# Side-chain swaps in a nanobody against ribosomal protein L27

The target is the putative 60S ribosomal protein L27 from Trypanosomatidae.

Target sequence: MKFLKPGKVVIMTSGRYAGKKAVIVQNTDTRNKERPYGHSLLAGIKKYPRKVVRGMSKRSITRRSQVGVFLRVVNHKHFLPTRYNMDLSRELRGRINVSDASKKAKSKQLVKRLFQARYNAGNNRWFFQRLRF

Starting nanobody, numbered sequentially along the chain: AVQLQASGGGFVQPGGSLRLSCAASGFTAPIFIDGWFRQAPGKEREFVSSILYPIGKINYADSVKGRFTISRDNSKNTVYLQMNSLRAEDTATYYCAKKEIGGPRGDYDYWGQGTQVTVSS

Backbone model:
């Protein structure tokens, strides 16, 4: 529970995205009287990229490689940290705003672009793999 | 030390039922998968069922869907496999295993010793 810092990879434990991986973008202590609980802004995977194989057309590879994302403020009790990290702090510092729907949509588009770039470069491979059980 | 103890196996006639248990001690990971596997003599170990704690998502092998049910008692850290409508081809040693998620390893690293299930007319 300690060290819920930006860049920590977490797994959602409840709700719509249960079982999906996310990264902490911003972390907020429980000292805020408006929110009497710890919470974090999470950027996570809504839709994992699909497997691609040799012989697929370029169009098919591009379509299957798409990463769906979500951006949500989540109570600490609804996710658990992992040992993995995905540091997006430089790319996201000062550019993420969820104060209203318009700004949230723009922030989500930025997250989408950054996740897509990391996946396409072959970085953070564990993060972009669905949990297998 | 982590210990997994599988139990509940035995002899049963086709169409019968058995309930397997796997009690764990010394395991403290916050996110993990309980798995059941089986191995018949001369065959490779095969996946039977799994449950993802604490999320509760479940998988079954196609060969056991509708006949087997996995569940957990979280207070006892025990996973169960209810096996109904047993067939001769279900005869095997059944193993429970645990896989830590987000930890240092990426596979099932803890295994019970197994419990024998024999289905014969």
């Amino acid at each position: 529970m300690k060290f819920l810092k930006p860049g920590k990879v977490v797994i959602m434990t409840s709700g719509r995205y249960a079982g999906k991986k996310a990264v902490i973008v911003q972390n907020t202590d429980t000292r805020n009287k408006e929110r009497p609980y710890g919470h974090s802004l999470l950027a996570g995977i809504k839709k994992y990229p699909r497997k691609v194989v040799r012989g697929m057309s370029k169009r098919s590879i591009t379509r299957r490689s798409q990463v769906g994302v979500f951006l949500r403020v989540v109570n600490h009790k609804h996710f658990l940290p992992t040992r993995y990290n995905m540091d997006l702090s430089r790319e996201l510092r000062g550019r993420i705003n969820v104060s209203d729907a318009s700004k949230k949509a723009k922030s989500k588009q930025l997250v989408k672009r950054l996740f897509q770039a990391r996946y396409n470069a072959g970085n953070n491979r564990w993060f972009f793999q669905r949990l297998r059980f | 030390a982590v210990q997994l103890q599988a139990s509940g196996g035995g002899f049963v006639q086709p169409g019968g039922s058995l309930r397997l248990s796997c009690a764990a001690s010394g395991f403290t990971a916050p996110i993990f998968i309980d798995g059941w596997f089986r191995q018949a003599p001369g065959k490779e170990r095969e996946f039977v069922s799994s449950i993802l704690y604490p999320i509760g998502k479940i998988n079954y092998a196609d060969s056991v869907k509708g006949r087997f049910t996995i569940s957990r008692d979280n207070s006892k850290n025990t996973v169960y496999l209810q096996m109904n409508s047993l067939r001769a081809e279900d005869t095997a040693t059944y193993y429970c295993a645990k896989k830590e998620i987000g930890g240092p390893r990426g596979d099932y690293d803890y295994w019970g010793q197994g419990t024998q299930v024999t289905v014969s007319s």

All structures and binding effects described here are computed, and none has been measured.

## Methionine in place of Pro104

What happens when a rigid proline in the binder's CDR3 becomes a flexible methionine?

The prediction is essentially unchanged. Either side chain only grazes the target's Arg83, so methionine's extra reach seems to go unused. The starting nanobody remains the template, the design on which the next mutant is built.

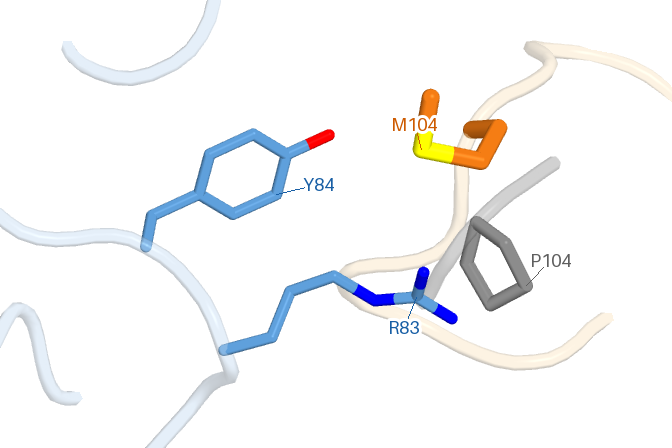
Methionine (orange) in place of Pro104 (gray) near target Arg83 and Tyr84 (blue), with the old binder laid onto the new pose. Throughout, dashed lines are the polar contacts of just the one model drawn; the description keeps to bonds found in a majority of the models.

## Valine in place of Ile31, phenylalanine in place of Ile55, tyrosine in place of Ile101

How does the binder respond to swapping an isoleucine in each CDR?

It is predicted to bind far worse, and the template stays. In the template, Ile31 rests against target Ile11 and Leu80, Ile55 against Thr13, Ala18 and Gly19, and Ile101 against Leu131. The mutant cannot be placed reliably. The aromatic rings may crowd their sites, or valine may leave a gap, but these effects cannot be separated.

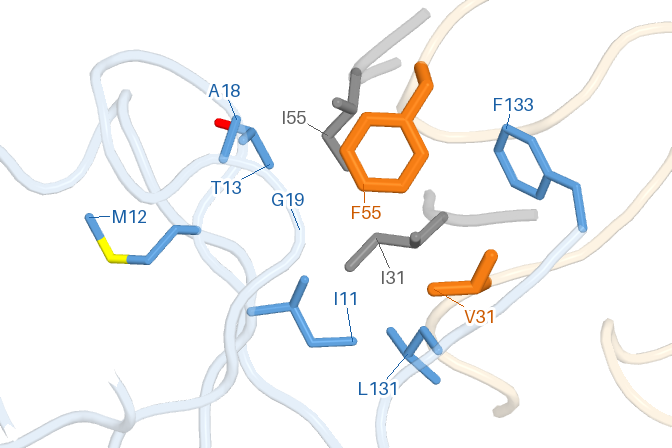
Phenylalanine in place of Ile55 and valine in place of Ile31, with target residues including Ile11, Thr13, Ala18 and Gly19.

## Methionine in place of Pro30

What does methionine do at this proline in the binder's CDR1?

The mutant comes out level in the prediction and is not kept. Like proline, methionine merely brushes target Leu80, despite its longer hydrophobic side chain.

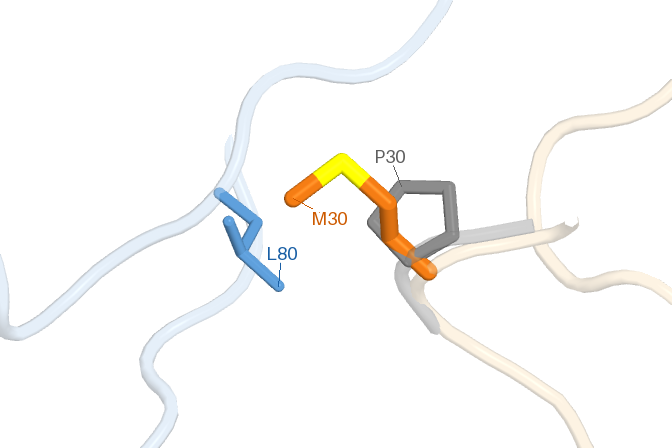
Methionine in place of Pro30, beside target Leu80.

## Methionine in place of Ile58, tyrosine in place of Pro104, valine in place of Asp109

How do one swap in the binder's CDR2 and two in CDR3 fare together?

The modelled interface improves, and this mutant becomes the template. Tyr104 lies against target Arg83, which proline hardly reached, and an aromatic ring is a natural partner for arginine's flat, charged end. Position 58 still only skims target Phe133, and neither residue at 109 holds a lasting contact. Tyrosine offers the most visible explanation, though it is not tested alone.

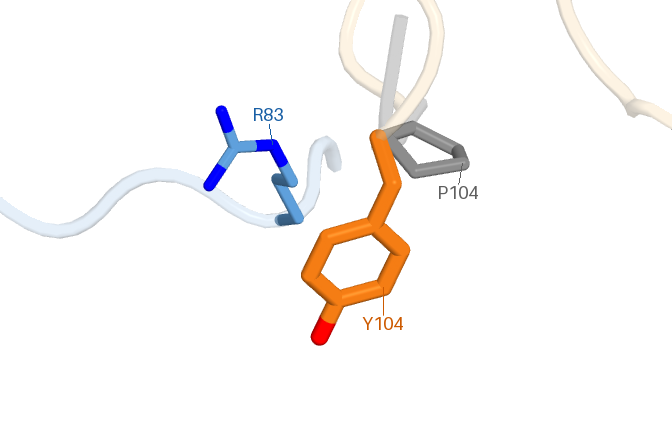
Tyrosine in place of Pro104, beside target Arg83.

## Tyrosine in place of Pro30, valine in place of Ile101

What comes of a larger side chain in the binder's CDR1 and a smaller one in CDR3?

This pair comes out ahead in the prediction, and both swaps enter the template. Valine, branched and hydrophobic like isoleucine, keeps the contact with target Leu131, while Tyr30 only grazes target Leu80, as proline did. The contacts do not explain the gain.

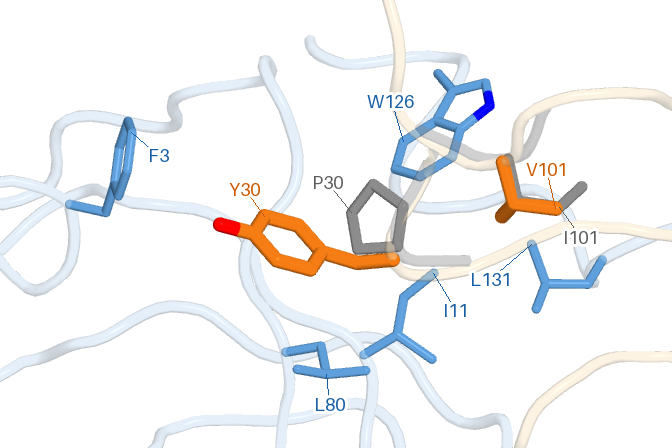
Valine in place of Ile101 and tyrosine in place of Pro30, with target Phe3, Ile11, Leu80, Trp126 and Leu131.

## Phenylalanine in place of Ile31, isoleucine in place of Leu52, phenylalanine in place of Lys57

What if the binder takes these hydrophobic swaps across CDR1 and CDR2?

Predicted binding is far worse, so they are dropped. The template's Ile31 meets target Ile11 and Leu80, its Leu52 and Lys57 meet target Phe133, and Lys57 also hydrogen-bonds to the backbone of target Ala18. Phenylalanine's side chain cannot make that bond, and the new shapes may fit poorly, but the mutant has no dependable pose to check.

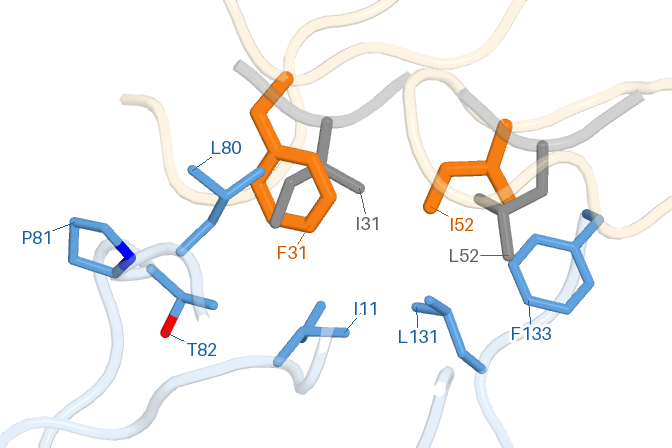
Phenylalanine in place of Ile31 and isoleucine in place of Leu52, with target residues including Ile11, Leu80 and Phe133.

## Asparagine in place of Tyr30

Does it matter whether this binder CDR1 residue is aromatic or small and polar?

Predicted binding hardly moves, and the template keeps tyrosine. Both residues make only glancing contact with target Leu80, which suggests that the ring contributes little in this template.

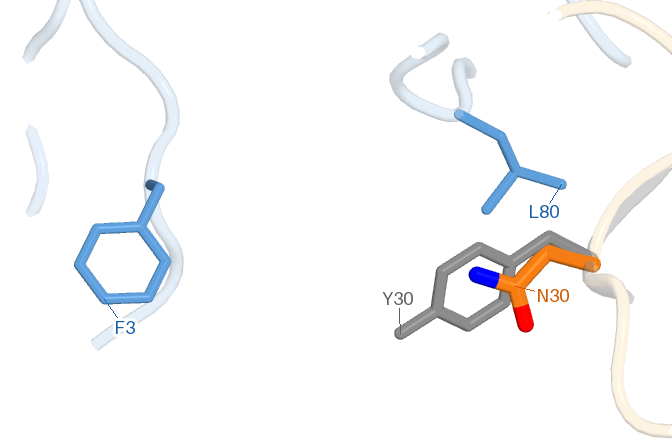
Asparagine in place of Tyr30, near target Phe3 and Leu80.

## Histidine in place of Lys57

How does this single swap in the binder's CDR2 play out?

The modelled interface deteriorates sharply, and lysine stays. Histidine still leans on target Phe133, but the hydrogen bond to the backbone of target Ala18 is gone. Lysine carries its donor group on a long, flexible chain, and the shorter histidine probably cannot span the same distance in this pose.

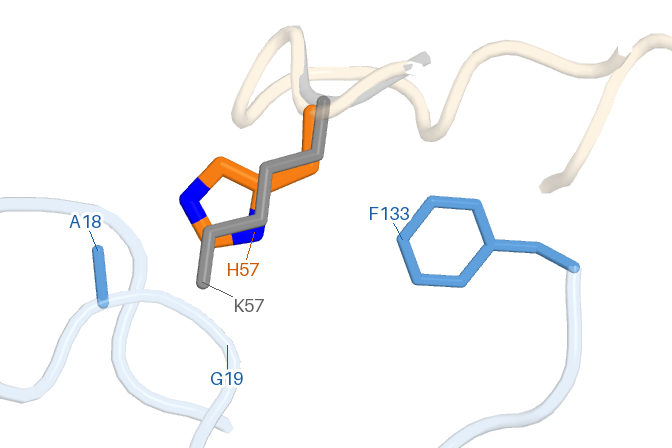
Histidine in place of Lys57, with target Ala18, Gly19 and Phe133.

## Alanine in place of Ile55, threonine in place of Gly103, proline in place of Tyr104

What follows from shortening a CDR2 side chain while stiffening the binder's CDR3?

The mutant falls far behind in the prediction and is set aside. In the template, Ile55 contacts target Thr13, while Gly103 makes a backbone hydrogen bond to target Arg83 and Tyr104 rests against that arginine. No trustworthy pose emerges for the mutant. Lost packing and an altered loop shape are both plausible causes.

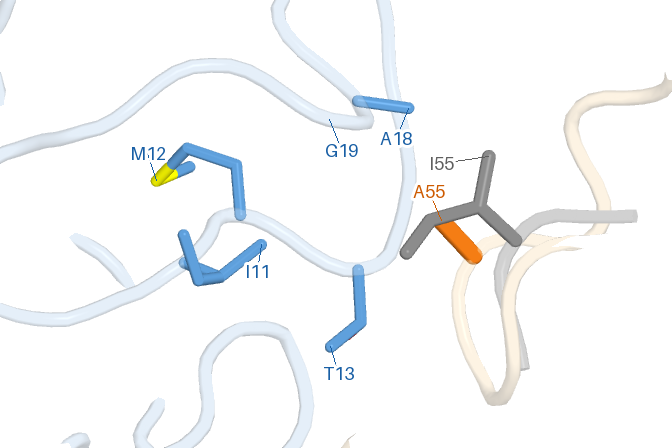
Alanine in place of Ile55, with target Ile11, Met12, Thr13, Ala18 and Gly19.

## Serine in place of Ile55, alanine in place of Met58

How does the binder do with two smaller side chains in CDR2?

It is predicted to bind much worse, with no reliable placement, so the template is unchanged. Ile55 sits against target Thr13 in the template, whereas Met58 scarcely reaches target Phe133. That makes the small, polar serine the likelier cause, although alanine may contribute.

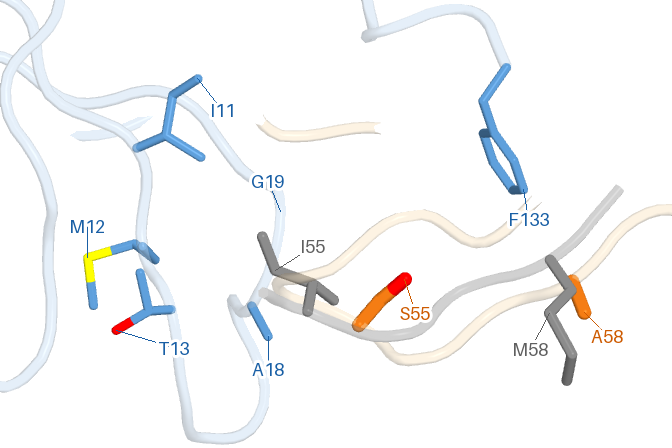
Serine in place of Ile55 and alanine in place of Met58, with target residues including Thr13, Ala18, Gly19 and Phe133.

## Isoleucine in place of Leu52, tryptophan in place of Val101, arginine in place of Gly103

What is the effect of two larger residues in the binder's CDR3 and different branching in CDR2?

The prediction puts this mutant far behind, and it is not carried forward. The template's Leu52 touches target Phe133, Val101 touches target Leu131, and the Gly103 backbone bonds to target Arg83. A loop so close to the target may lack room for tryptophan and arginine, though the mutant's pose is too uncertain to show this.

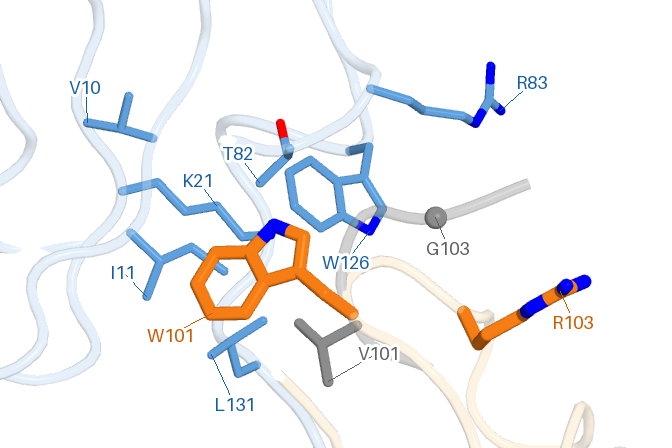
Tryptophan in place of Val101 and arginine in place of Gly103, laid onto the template's pose, with target residues including Arg83, Trp126 and Leu131.

## Threonine in place of Tyr108

What happens when this aromatic residue in the binder's CDR3 becomes a small, polar one?

The mutant is predicted to bind better and becomes the template. Neither residue at 108 touches the target consistently, but contacts shift elsewhere. Binder Tyr30 gains a hydrogen bond to the backbone of target Pro81, Ile33 reaches target Arg132, and framework Phe37 meets target Phe133. Meanwhile binder Leu52 leaves Phe133, Pro54 leaves target Thr13, and Lys57 loses its bond to target Ala18.

The effect appears indirect: removing the ring may let the binder settle differently, in a way that no longer needs the Lys57 bond.

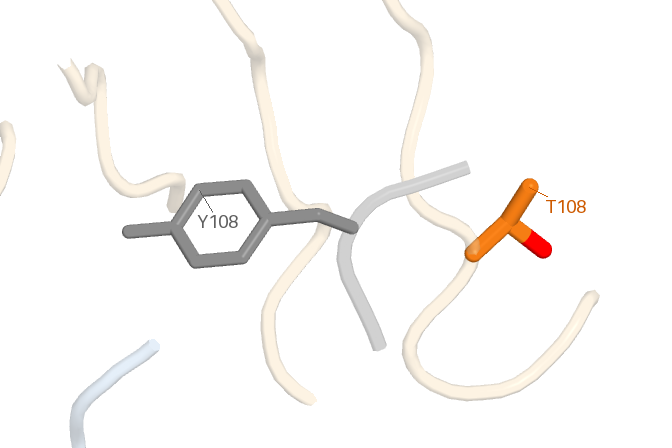
Threonine in place of Tyr108, with the old binder laid onto the new pose and no target residue close enough to draw.

## Methionine in place of Ile33

How does an unbranched hydrophobic side chain fare at this binder CDR1 position?

The modelled interface is about as good as before, and isoleucine is retained. Methionine keeps the contacts with target Arg132 and Phe133. Binder Tyr30 loses both its packing against target Leu80 and its bond to Pro81, suggesting that these are not decisive.

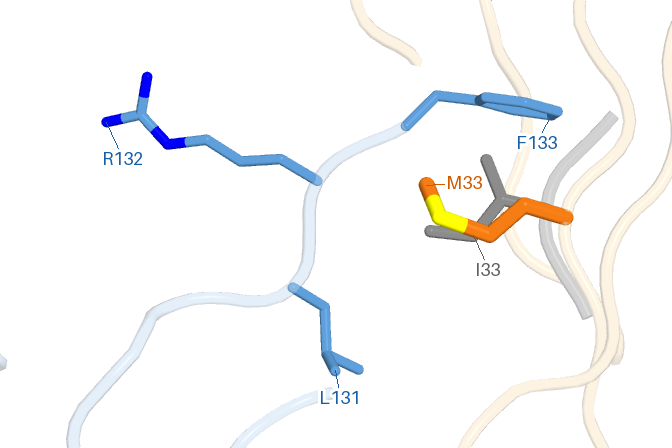
Methionine in place of Ile33, with target Leu131, Arg132 and Phe133.

## Glutamate in place of Asp34, serine in place of Ile55, aspartate in place of Tyr104

Where does a polar or acidic swap in each CDR leave the binder?

It comes out far behind in the prediction, and the template stands. Ser55 keeps target Thr13 but loses isoleucine's contacts with Ala18 and Gly19. Before and after, binder positions 34 and 104 only brush target Phe133 and Arg83, respectively. New contacts from binder Ser50 to Phe133 and Pro54 to Thr13 do not compensate. Reduced coverage at 55 is a likely cause, though the acidic swaps may also matter.

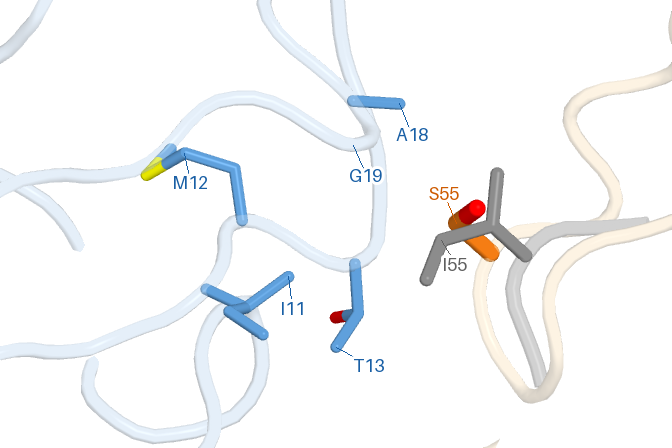
Serine in place of Ile55, with target Ile11, Met12, Thr13, Ala18 and Gly19.

## Isoleucine in place of Asp34, tryptophan in place of Lys99

What if two charged binder residues, in CDR1 and CDR3, become hydrophobic?

The modelled interface deteriorates greatly, and neither swap is kept. Asp34 hardly meets target Phe133, but Lys99 lies along it and hydrogen-bonds to the backbone of target Arg132. A bulky tryptophan is unlikely to reproduce that arrangement. With no credible pose for the mutant, the share of each swap is unknown.

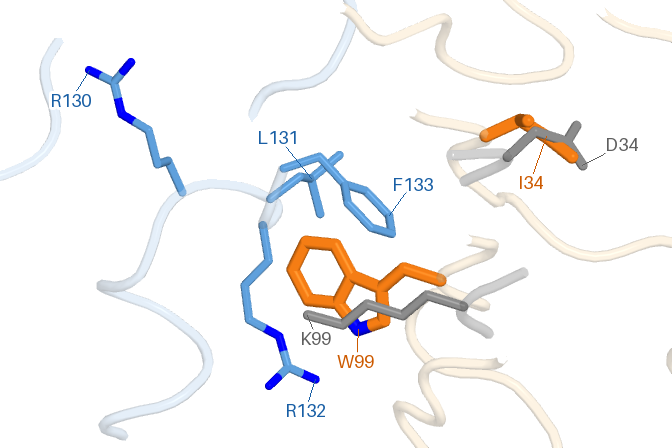
Tryptophan in place of Lys99 and isoleucine in place of Asp34, with target Arg130, Leu131, Arg132 and Phe133.

## What does this target want from a binder?

The best design overall is the template carrying Tyr30, Met58, Val101, Tyr104, Thr108 and Val109. It is predicted to bind far better than the starting nanobody, with moderate confidence in the modelled interface.

Final sequence: AVQLQASGGGFVQPGGSLRLSCAASGFTAYIFIDGWFRQAPGKEREFVSSILYPIGKMNYADSVKGRFTISRDNSKNTVYLQMNSLRAEDTATYYCAKKEVGGYRGDTVYWGQGTQVTVSS

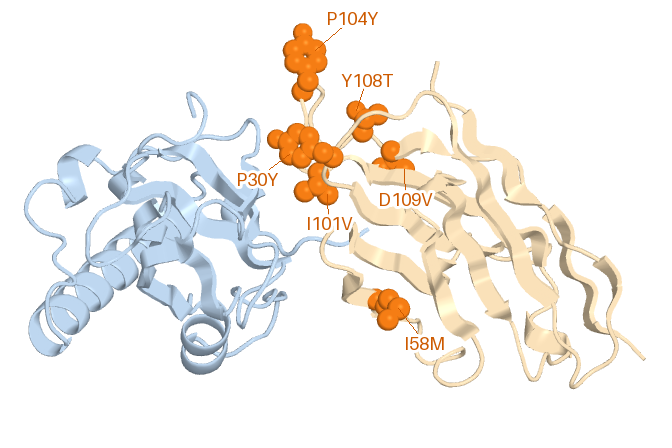
The whole final complex, with the target pale blue, the binder pale orange and side chains that differ from the start as orange spheres.

The predictions favor hydrophobic cover for the target's C-terminal end. Binder Ile33, Phe37, Ala97 and Val109 surround target Phe133, joined by Lys99, whose long chain also bonds to the Arg132 backbone. Methionine serves about equally at 33. Binder Leu52 and Val101 cover target Leu131, and Val101 also meets target Trp126, to which binder Asp107 hydrogen-bonds.

Elsewhere they favor medium-sized aliphatic side chains: binder Ile31 against target Ile11 and Leu80, Pro54 against Leu80, and Ile55 against Thr13, Ala18 and Gly19. In CDR3, the favored design keeps Gly102 and Gly103, whose backbones bond to target Arg83, and threonine does better than tyrosine at 108 without a steady contact of its own.

The predictions argue against histidine at binder position 57, at least while lysine bonds to target Ala18. They also discourage shrinking or enlarging Ile31 and Ile55, placing aromatic rings at 99 or 101, and replacing Leu52 or Gly103, although these warnings all come from combined swaps.